# Meeting a greasy helix–loop–helix edged with positive charge: a minibinder for a ketosteroid isomerase-like protein

## The target surface and the starting interface

A binder for the ketosteroid isomerase-like protein from Longispora faces a mixed problem at the site considered here. Two helices joined by a short loop present a nonpolar surface, which calls for nonpolar or aromatic side chains. Basic residues lie close by, so the same binder must also manage positive charge. The binder is a 90-residue helical minibinder. The effects described here are what a structure prediction model expects; they are not measurements, and real binding may differ.

Target sequence: MSDILETIDTLYAALDARDGDAMAACYHPEARFRDPLFDLRGAEIGAMWRMLTSRSEDLRAEVSDIRVTGDTKALAHWTARYTFGQRPVVNEVRAAYRFADDARIIDHVDAFDLTYWAGQALGGIPALVTRMPGGAGLLRRKVRRQLDAHMAQSGE

Starting binder sequence: GKLTLEEKIKYLKKMEKIDDFEEMLKLLEEFLANSDEDDEMTEYGKMLMELLKSYIKEGNLTEEEKKERMKYFKKFVKIMAEEYEKELKQ

The predicted pose of the binder on its target:
């Protein structure tokens, strides 16, 4: 079992346990994370996971279909199930990773259907907003403001 | 102070008939100024207001592009009105 497979397993075991600190430890200090809602670097990644895991008491996560695609690259599929406010969410995510020499994640890209996610998490009108010019950007700015507020409150 | 459910529906139905971005924005701002911060539809309205302001600032939209984007705004306010109408019937 390569060290990068262990890192991936650890990351999702930590997410399933809602352990934001353990998740943060999986990333290289200079790592980049991108998905439809976030584009983050370094300490911001851990802050995002701590924020998300602290706001949910019912989040469950499972990784599958892990494929090593190069010496320092892998792909996976993962699923998150949680309640967002009063709304149940099931998010199906395709992930791509690049690893540093010490097997920590240095580049992480998640892809999921933003409109479908928004419909589940926020409702039908936000889902429709994501299809309008500038709509996805509006949501990205909103979640960025939430992360900034979280980081300010937590001293991160 | 705050709008009643029937007043909210009246505002949204008036917005359904607007074809001008700046006229729509004025009405949306008035609606939001008199809406509850705890109301989910208030958050939706704020999202629409931000988009509308960005479209006005863009300044180079063709008439066809304006018409197309206005169709989305009319759809949104119609859906919002329908949600309030459901609430009124409960």

On the target, the nonpolar surface includes L122, I125, P126, L128, V129 and L138, with M132, P133 and G134 in the loop. The basic residues are R131, R141 and K142. The binder answers with helices 3 and 4. From helix 3, M47, L51 and Y55 pack on the surface, while E43 and E50 form salt bridges. From helix 4, R69, Y72, F73, F76, I79 and M80 add further packing. Each variant below is compared with the parent, the best design so far.

## Around the M132–P133 loop

The first variant is L51->N/R69->N. In the parent, binder L51 on helix 3 packs on target M132, G134 and L138, and binder R69 on helix 4 packs on P133. Predicted consequence of L51->N/R69->N: strongly weakened binding. The parent stays. The model places neither asparagine with confidence, so no new contacts can be read. A likely reason is that asparagine is polar and offers a nonpolar surface little, though the pair cannot be separated.

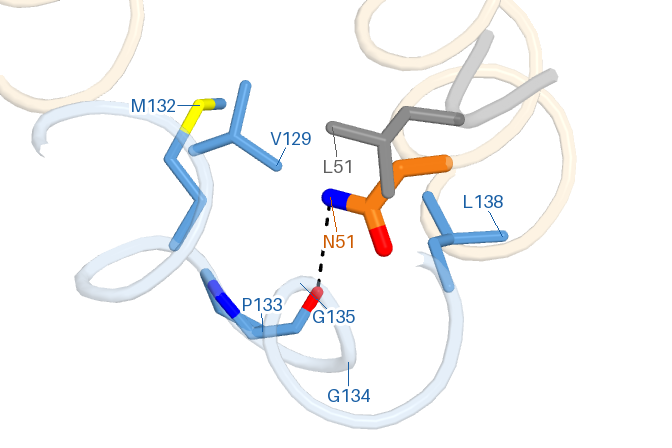
Close-up of L51->N near target residues V129, M132, P133, G134, G135 and L138, with the old side chain gray, the new one orange and the target's residues blue. Here and below, any dashes link polar atoms that lie close in one sampled model; a bond that most other predictions lack is treated as absent in the text.

The next variant changes only the helix 4 position, R69->H. The arginine it replaces packs on target P133. The R69->H variant is predicted to lose a great deal of affinity for the target, and the parent is kept. Yet H69 still packs on P133, and binder F76 even gains contact with I125. The listed contacts therefore don't explain the loss. Histidine is shorter than arginine and less reliably charged, which may matter.

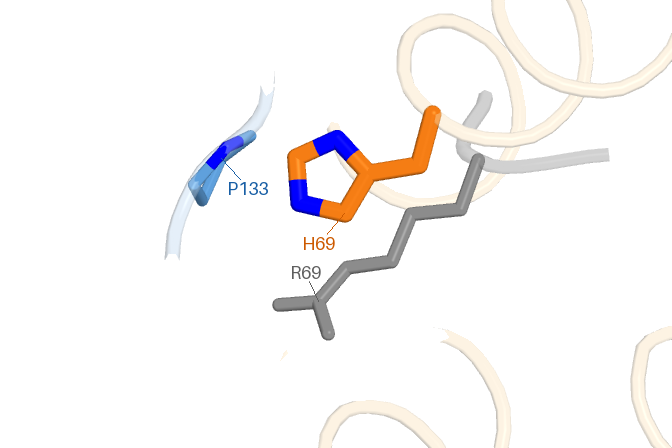
Close-up of R69->H beside target residue P133.

L51->F/F73->H puts an aromatic ring at position 51 and replaces another on helix 4. In the parent, L51 reaches M132, G134 and L138, and F73 packs on M132. Following L51->F/F73->H, the target is predicted to be bound far worse than by the parent, which remains in place. Neither new side chain has a dependable position. Phenylalanine is nonpolar but larger than leucine, so size may be a problem at position 51; the polar histidine may also contribute.

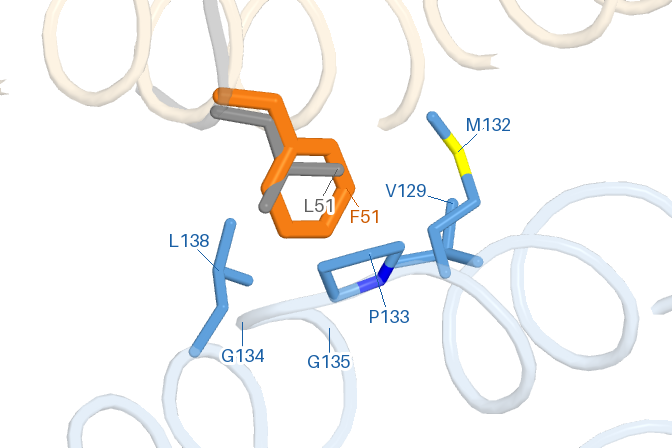
Close-up of L51->F, laid onto the parent's pose, near target residues V129, M132, P133, G134, G135 and L138.

## Along helix 4, toward I125 and R131

M80->A trims a long side chain on helix 4 that packs on target I125. The model expects the target to associate more readily with the M80->A variant than with the parent, so this mutation is carried forward. A80 has only marginal contact with I125, but binder M41 now packs there, and E43 and M47 pack on K142. In exchange, E40 loses its salt bridge with R87, Y44 its hydrogen bond to the backbone of L122, and M47 its packing on P126. Perhaps the smaller alanine lets neighboring side chains settle differently, but the mixed exchange doesn't prove it.

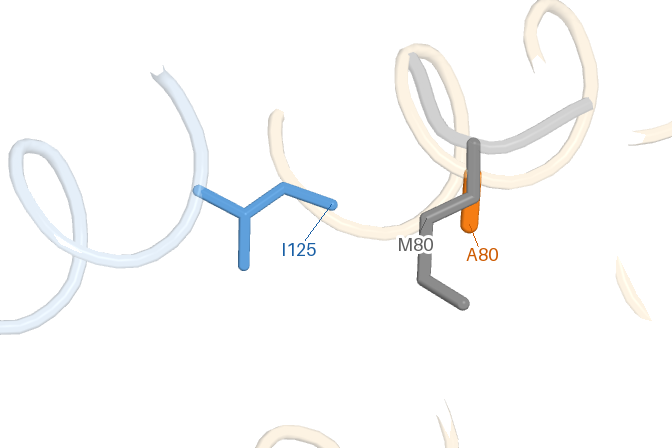
Close-up of M80->A beside target residue I125.

G59->K/K75->E/I79->L is built on that new parent. Binder G59, in a loop, has no steady contact with the target. K75 packs on L128 but sits near R131, which has the same charge, and I79 packs on I125. Predicted consequence of G59->K/K75->E/I79->L: strengthened binding. All three mutations join the parent. E75 keeps its packing on L128 and forms a salt bridge with R131, L79 still packs on I125, and Y72 gains P133. K59 remains without steady contact. Replacing a like charge with an opposite one is a plausible benefit, though the three changes are not tested apart.

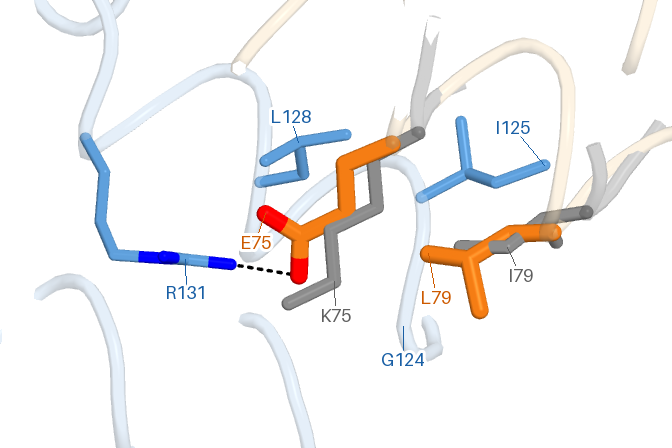
Close-up of K75->E and I79->L near target residues G124, I125, L128 and R131.

## Helix 4 beside M132

S54->E/F73->A changes a helix 3 residue with no steady target contact and a helix 4 phenylalanine that packs on M132. The S54->E/F73->A variant is predicted to gain affinity for the target, and both mutations are carried forward. E54 still makes no steady contact, and A73 only grazes M132. F76 gains packing on V129, while Y72 loses P133 and E75 loses its salt bridge with R131. The contacts offer no clear explanation; at most, they suggest that a large ring at position 73 is dispensable.

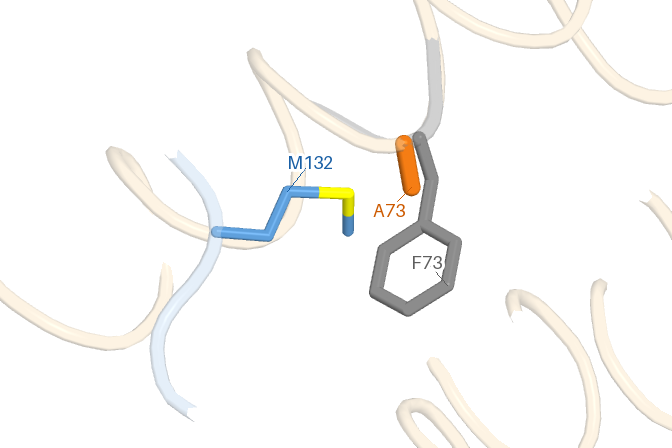
Close-up of F73->A beside target residue M132.

R69->W/Y72->M/A80->I adds bulk at two helix 4 positions and removes a tyrosine at a third. In the parent, R69 packs on P133, Y72 packs on L128, R131 and M132, and A80 has slight contact with I125. Following R69->W/Y72->M/A80->I, the target is predicted to be bound far worse than by the parent, which is unchanged. W69 packs on M132 and P133 and makes a hydrogen bond to the backbone of P133, so it looks well engaged. M72, however, loses L128, I80 adds nothing firm, and E43, L48 and L51 each lose a packing contact. A tyrosine's aromatic surface may be missed at 72, but the blame cannot be assigned.

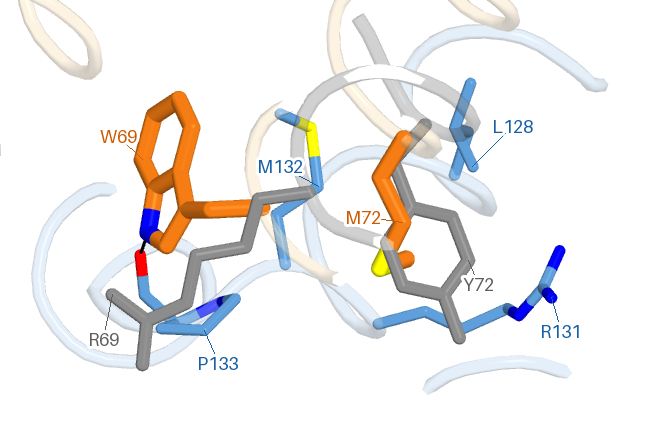
Close-up of Y72->M and R69->W near target residues L128, R131, M132 and P133.

## Across helix 3 and helix 4

E43->D/Y44->K/A73->N spans both helices. E43 packs on and forms a salt bridge with target K142, Y44 packs on I125 and P126, and A73 lies at the edge of M132. The model expects the target to associate far less readily with the E43->D/Y44->K/A73->N variant than with the parent, which therefore stays. None of the three new side chains is placed reliably. The likeliest difficulty is lysine, whose charge suits nonpolar I125 and P126 less well than an aromatic ring does, but the variant does not isolate it.

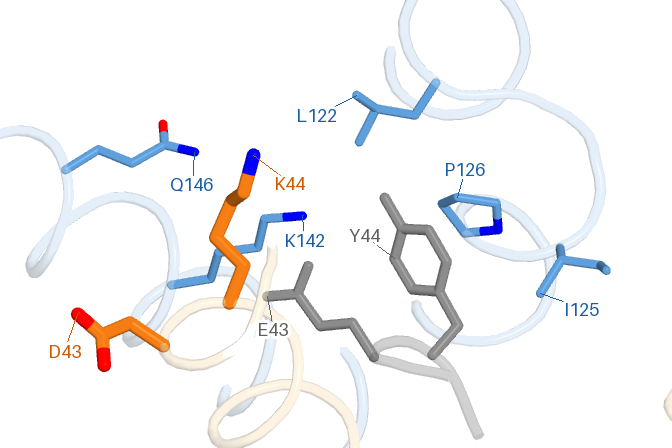
Close-up of Y44->K and E43->D, laid onto the parent's pose, near target residues L122, I125, P126, K142 and Q146.

Y55->S/A73->L shrinks one side chain and enlarges another. Y55 packs on P133 and makes a hydrogen bond to its backbone; A73 touches M132 only lightly. Predicted consequence of Y55->S/A73->L: strongly weakened binding. The parent is retained. Neither S55 nor L73 makes steady contact, and R69 loses P133 while F76 loses V129. L52 gains M132, L79 gains G124, and E75 regains its salt bridge with R131, evidently without compensating. Losing tyrosine's large aromatic surface is a plausible cause, with the change at 73 unresolved.

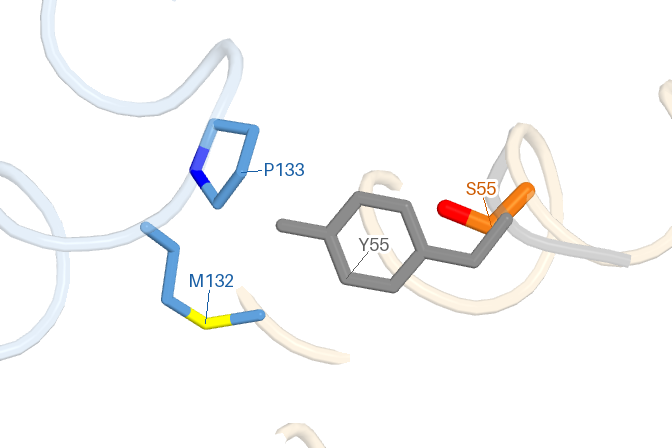
Close-up of Y55->S near target residues M132 and P133.

Y44->L/L51->H/E75->L alters three contacting positions. Y44 packs on I125 and P126, L51 on M132, G134, G135 and L138, and E75 on L128. The Y44->L/L51->H/E75->L variant is predicted to lose much of its affinity for the target, leaving the parent as it was. The model gives no trustworthy placement for any of the new residues. Polar histidine is a poor match for the nonpolar contacts of L51, a likely but unisolated contribution.

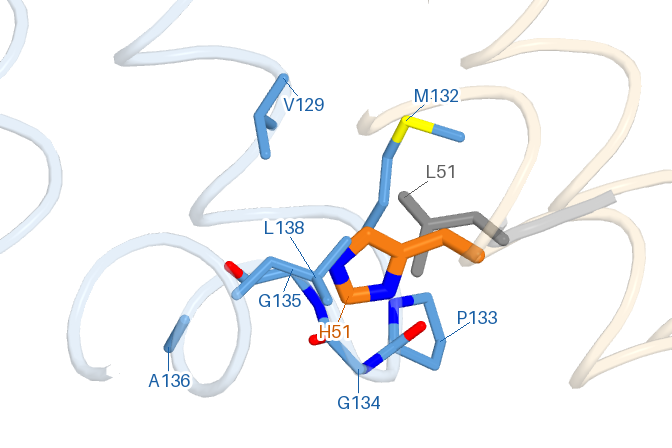
Close-up of L51->H, laid onto the parent's pose, near target residues V129, M132, P133, G134, G135, A136 and L138.

## Helix 3 over the loop

Y55->L tests the tyrosine alone, exchanging it for a nonpolar side chain that has no hydroxyl. The parent's Y55 packs on P133 and hydrogen-bonds to its backbone. Following Y55->L, the target is predicted to be bound far worse than by the parent, so the tyrosine is kept. L55 has no steady target contact, and Y72 loses L128. Leucine is nonpolar, but it lacks both the aromatic ring and the hydrogen-bonding group, which probably accounts for the loss.

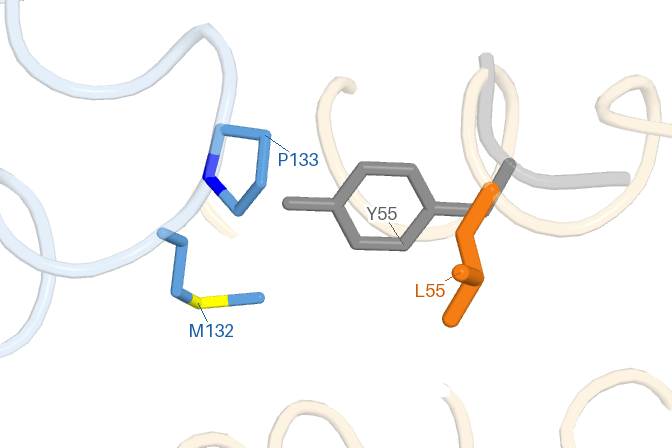
Close-up of Y55->L near target residues M132 and P133.

L48->W enlarges a helix 3 leucine that packs on target M132. The model expects the target to associate far less readily with the L48->W variant than with the parent, which is retained. W48 still packs on M132, and Y72 gains P133 and F76 gains L128. Against this, M47 loses K142 and E50 loses its salt bridge with R141. The larger tryptophan may disturb its neighbors even while keeping its own contact.

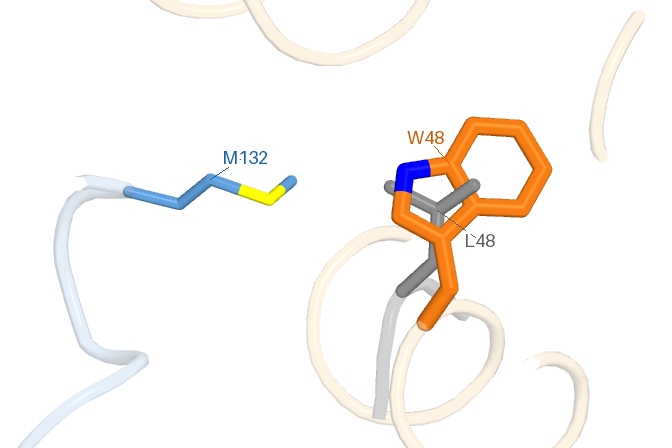
Close-up of L48->W beside target residue M132.

## The I125 and K142 edge

M41->A/E43->D shortens two helix 3 side chains. M41 packs on I125, and E43 both packs on K142 and forms a salt bridge with it. Predicted consequence of M41->A/E43->D: essentially preserved binding. With no clear gain, the parent stays. A41 loses steady contact, while D43 keeps the salt bridge but not the packing. Aspartate carries the same charge as glutamate, which may be what matters most at 43.

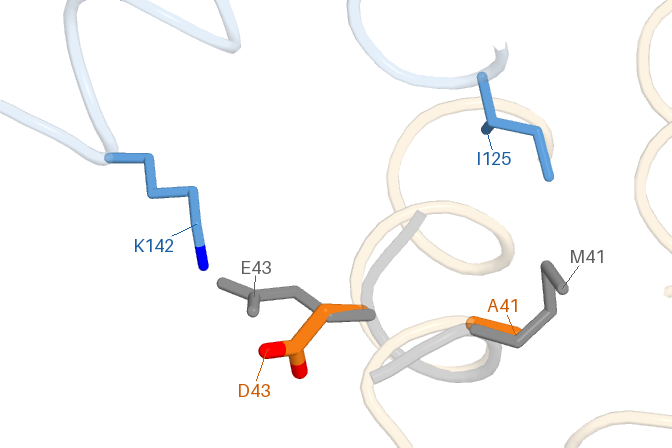
Close-up of E43->D and M41->A near target residues I125 and K142.

## Helix 4 and the loop together

Y55->L/Y72->F/E75->L combines a helix 3 change with two on helix 4. Y55 holds P133 by packing and a hydrogen bond to its backbone, Y72 packs on L128, R131 and M132, and E75 packs on L128. The Y55->L/Y72->F/E75->L variant is predicted to lose much of its affinity for the target, and the parent persists. L55 again lacks steady contact, F72 keeps R131 and M132 but not L128, and L75 still packs on L128. Since Y55->L alone is predicted to be similarly harmful, it may suffice as an explanation; the other two effects remain unknown.

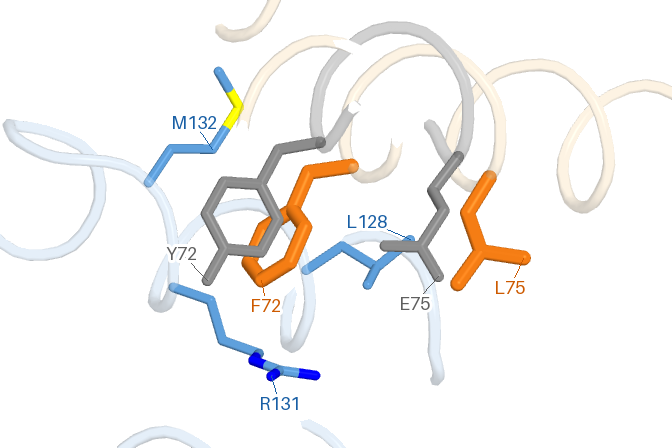
Close-up of Y72->F and E75->L near target residues L128, R131 and M132.

R69->I replaces the arginine that packs on P133 with a shorter, uncharged, nonpolar residue. Following R69->I, the target is predicted to be bound far worse than by the parent, which keeps its arginine. I69 makes no steady contact, and F76 loses V129. E75 regains its salt bridge with R131 and L79 gains G124, but these do not rescue the variant. Isoleucine's shorter side chain probably cannot replace arginine's reach.

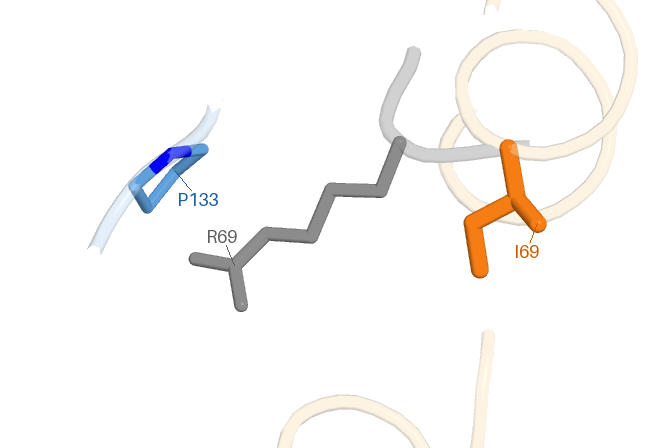
Close-up of R69->I beside target residue P133.

## The final design and what this target wants

The best design overall carries M80->A, G59->K, K75->E, I79->L, S54->E and F73->A, and is predicted to bind far better than the starting design.

Final binder sequence: GKLTLEEKIKYLKKMEKIDDFEEMLKLLEEFLANSDEDDEMTEYGKMLMELLKEYIKEKNLTEEEKKERMKYAKEFVKLAAEEYEKELKQ

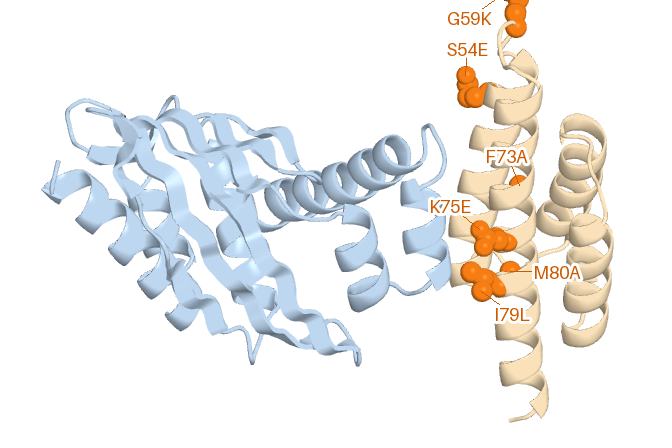
The whole final complex, with the target pale blue, the binder pale orange, and the side chains that differ from the start shown as orange spheres.

The predictions favor a binder that covers the loop with a nonpolar and aromatic helix 3. Y55 has the clearest support: leucine alone is predicted to be far worse, and serine fares no better in company. Leucine is favored at 51, where asparagine, phenylalanine and histidine all appear in variants predicted to be much weaker, though always with other changes. Leucine is also predicted to beat tryptophan at 48, so added bulk there is best avoided. Tyrosine at 44 is a reasonable choice over I125 and P126, but its replacements were never tested alone.

On helix 4, the predictions favor arginine at 69. Histidine and isoleucine are each predicted to cost much affinity on their own, even though histidine keeps the contact with P133, so contact alone is a poor guide. Small residues are acceptable at 73 and 80. Tyrosine at 72 and leucine at 79 fit the nonpolar surface, with their individual contributions unproven.

Near the basic residues, acidic side chains are the sensible match: position 43 for K142, 50 for R141, and 75 near R131. Position 43 appears to tolerate either acid, whereas the benefit of glutamate at 75 is not isolated. The broad lesson the predictions favor is to match nonpolar surface with well-fitted nonpolar or aromatic groups, place negative charge beside the basic edge, and avoid assuming that a larger side chain or an extra contact will improve the predicted binding.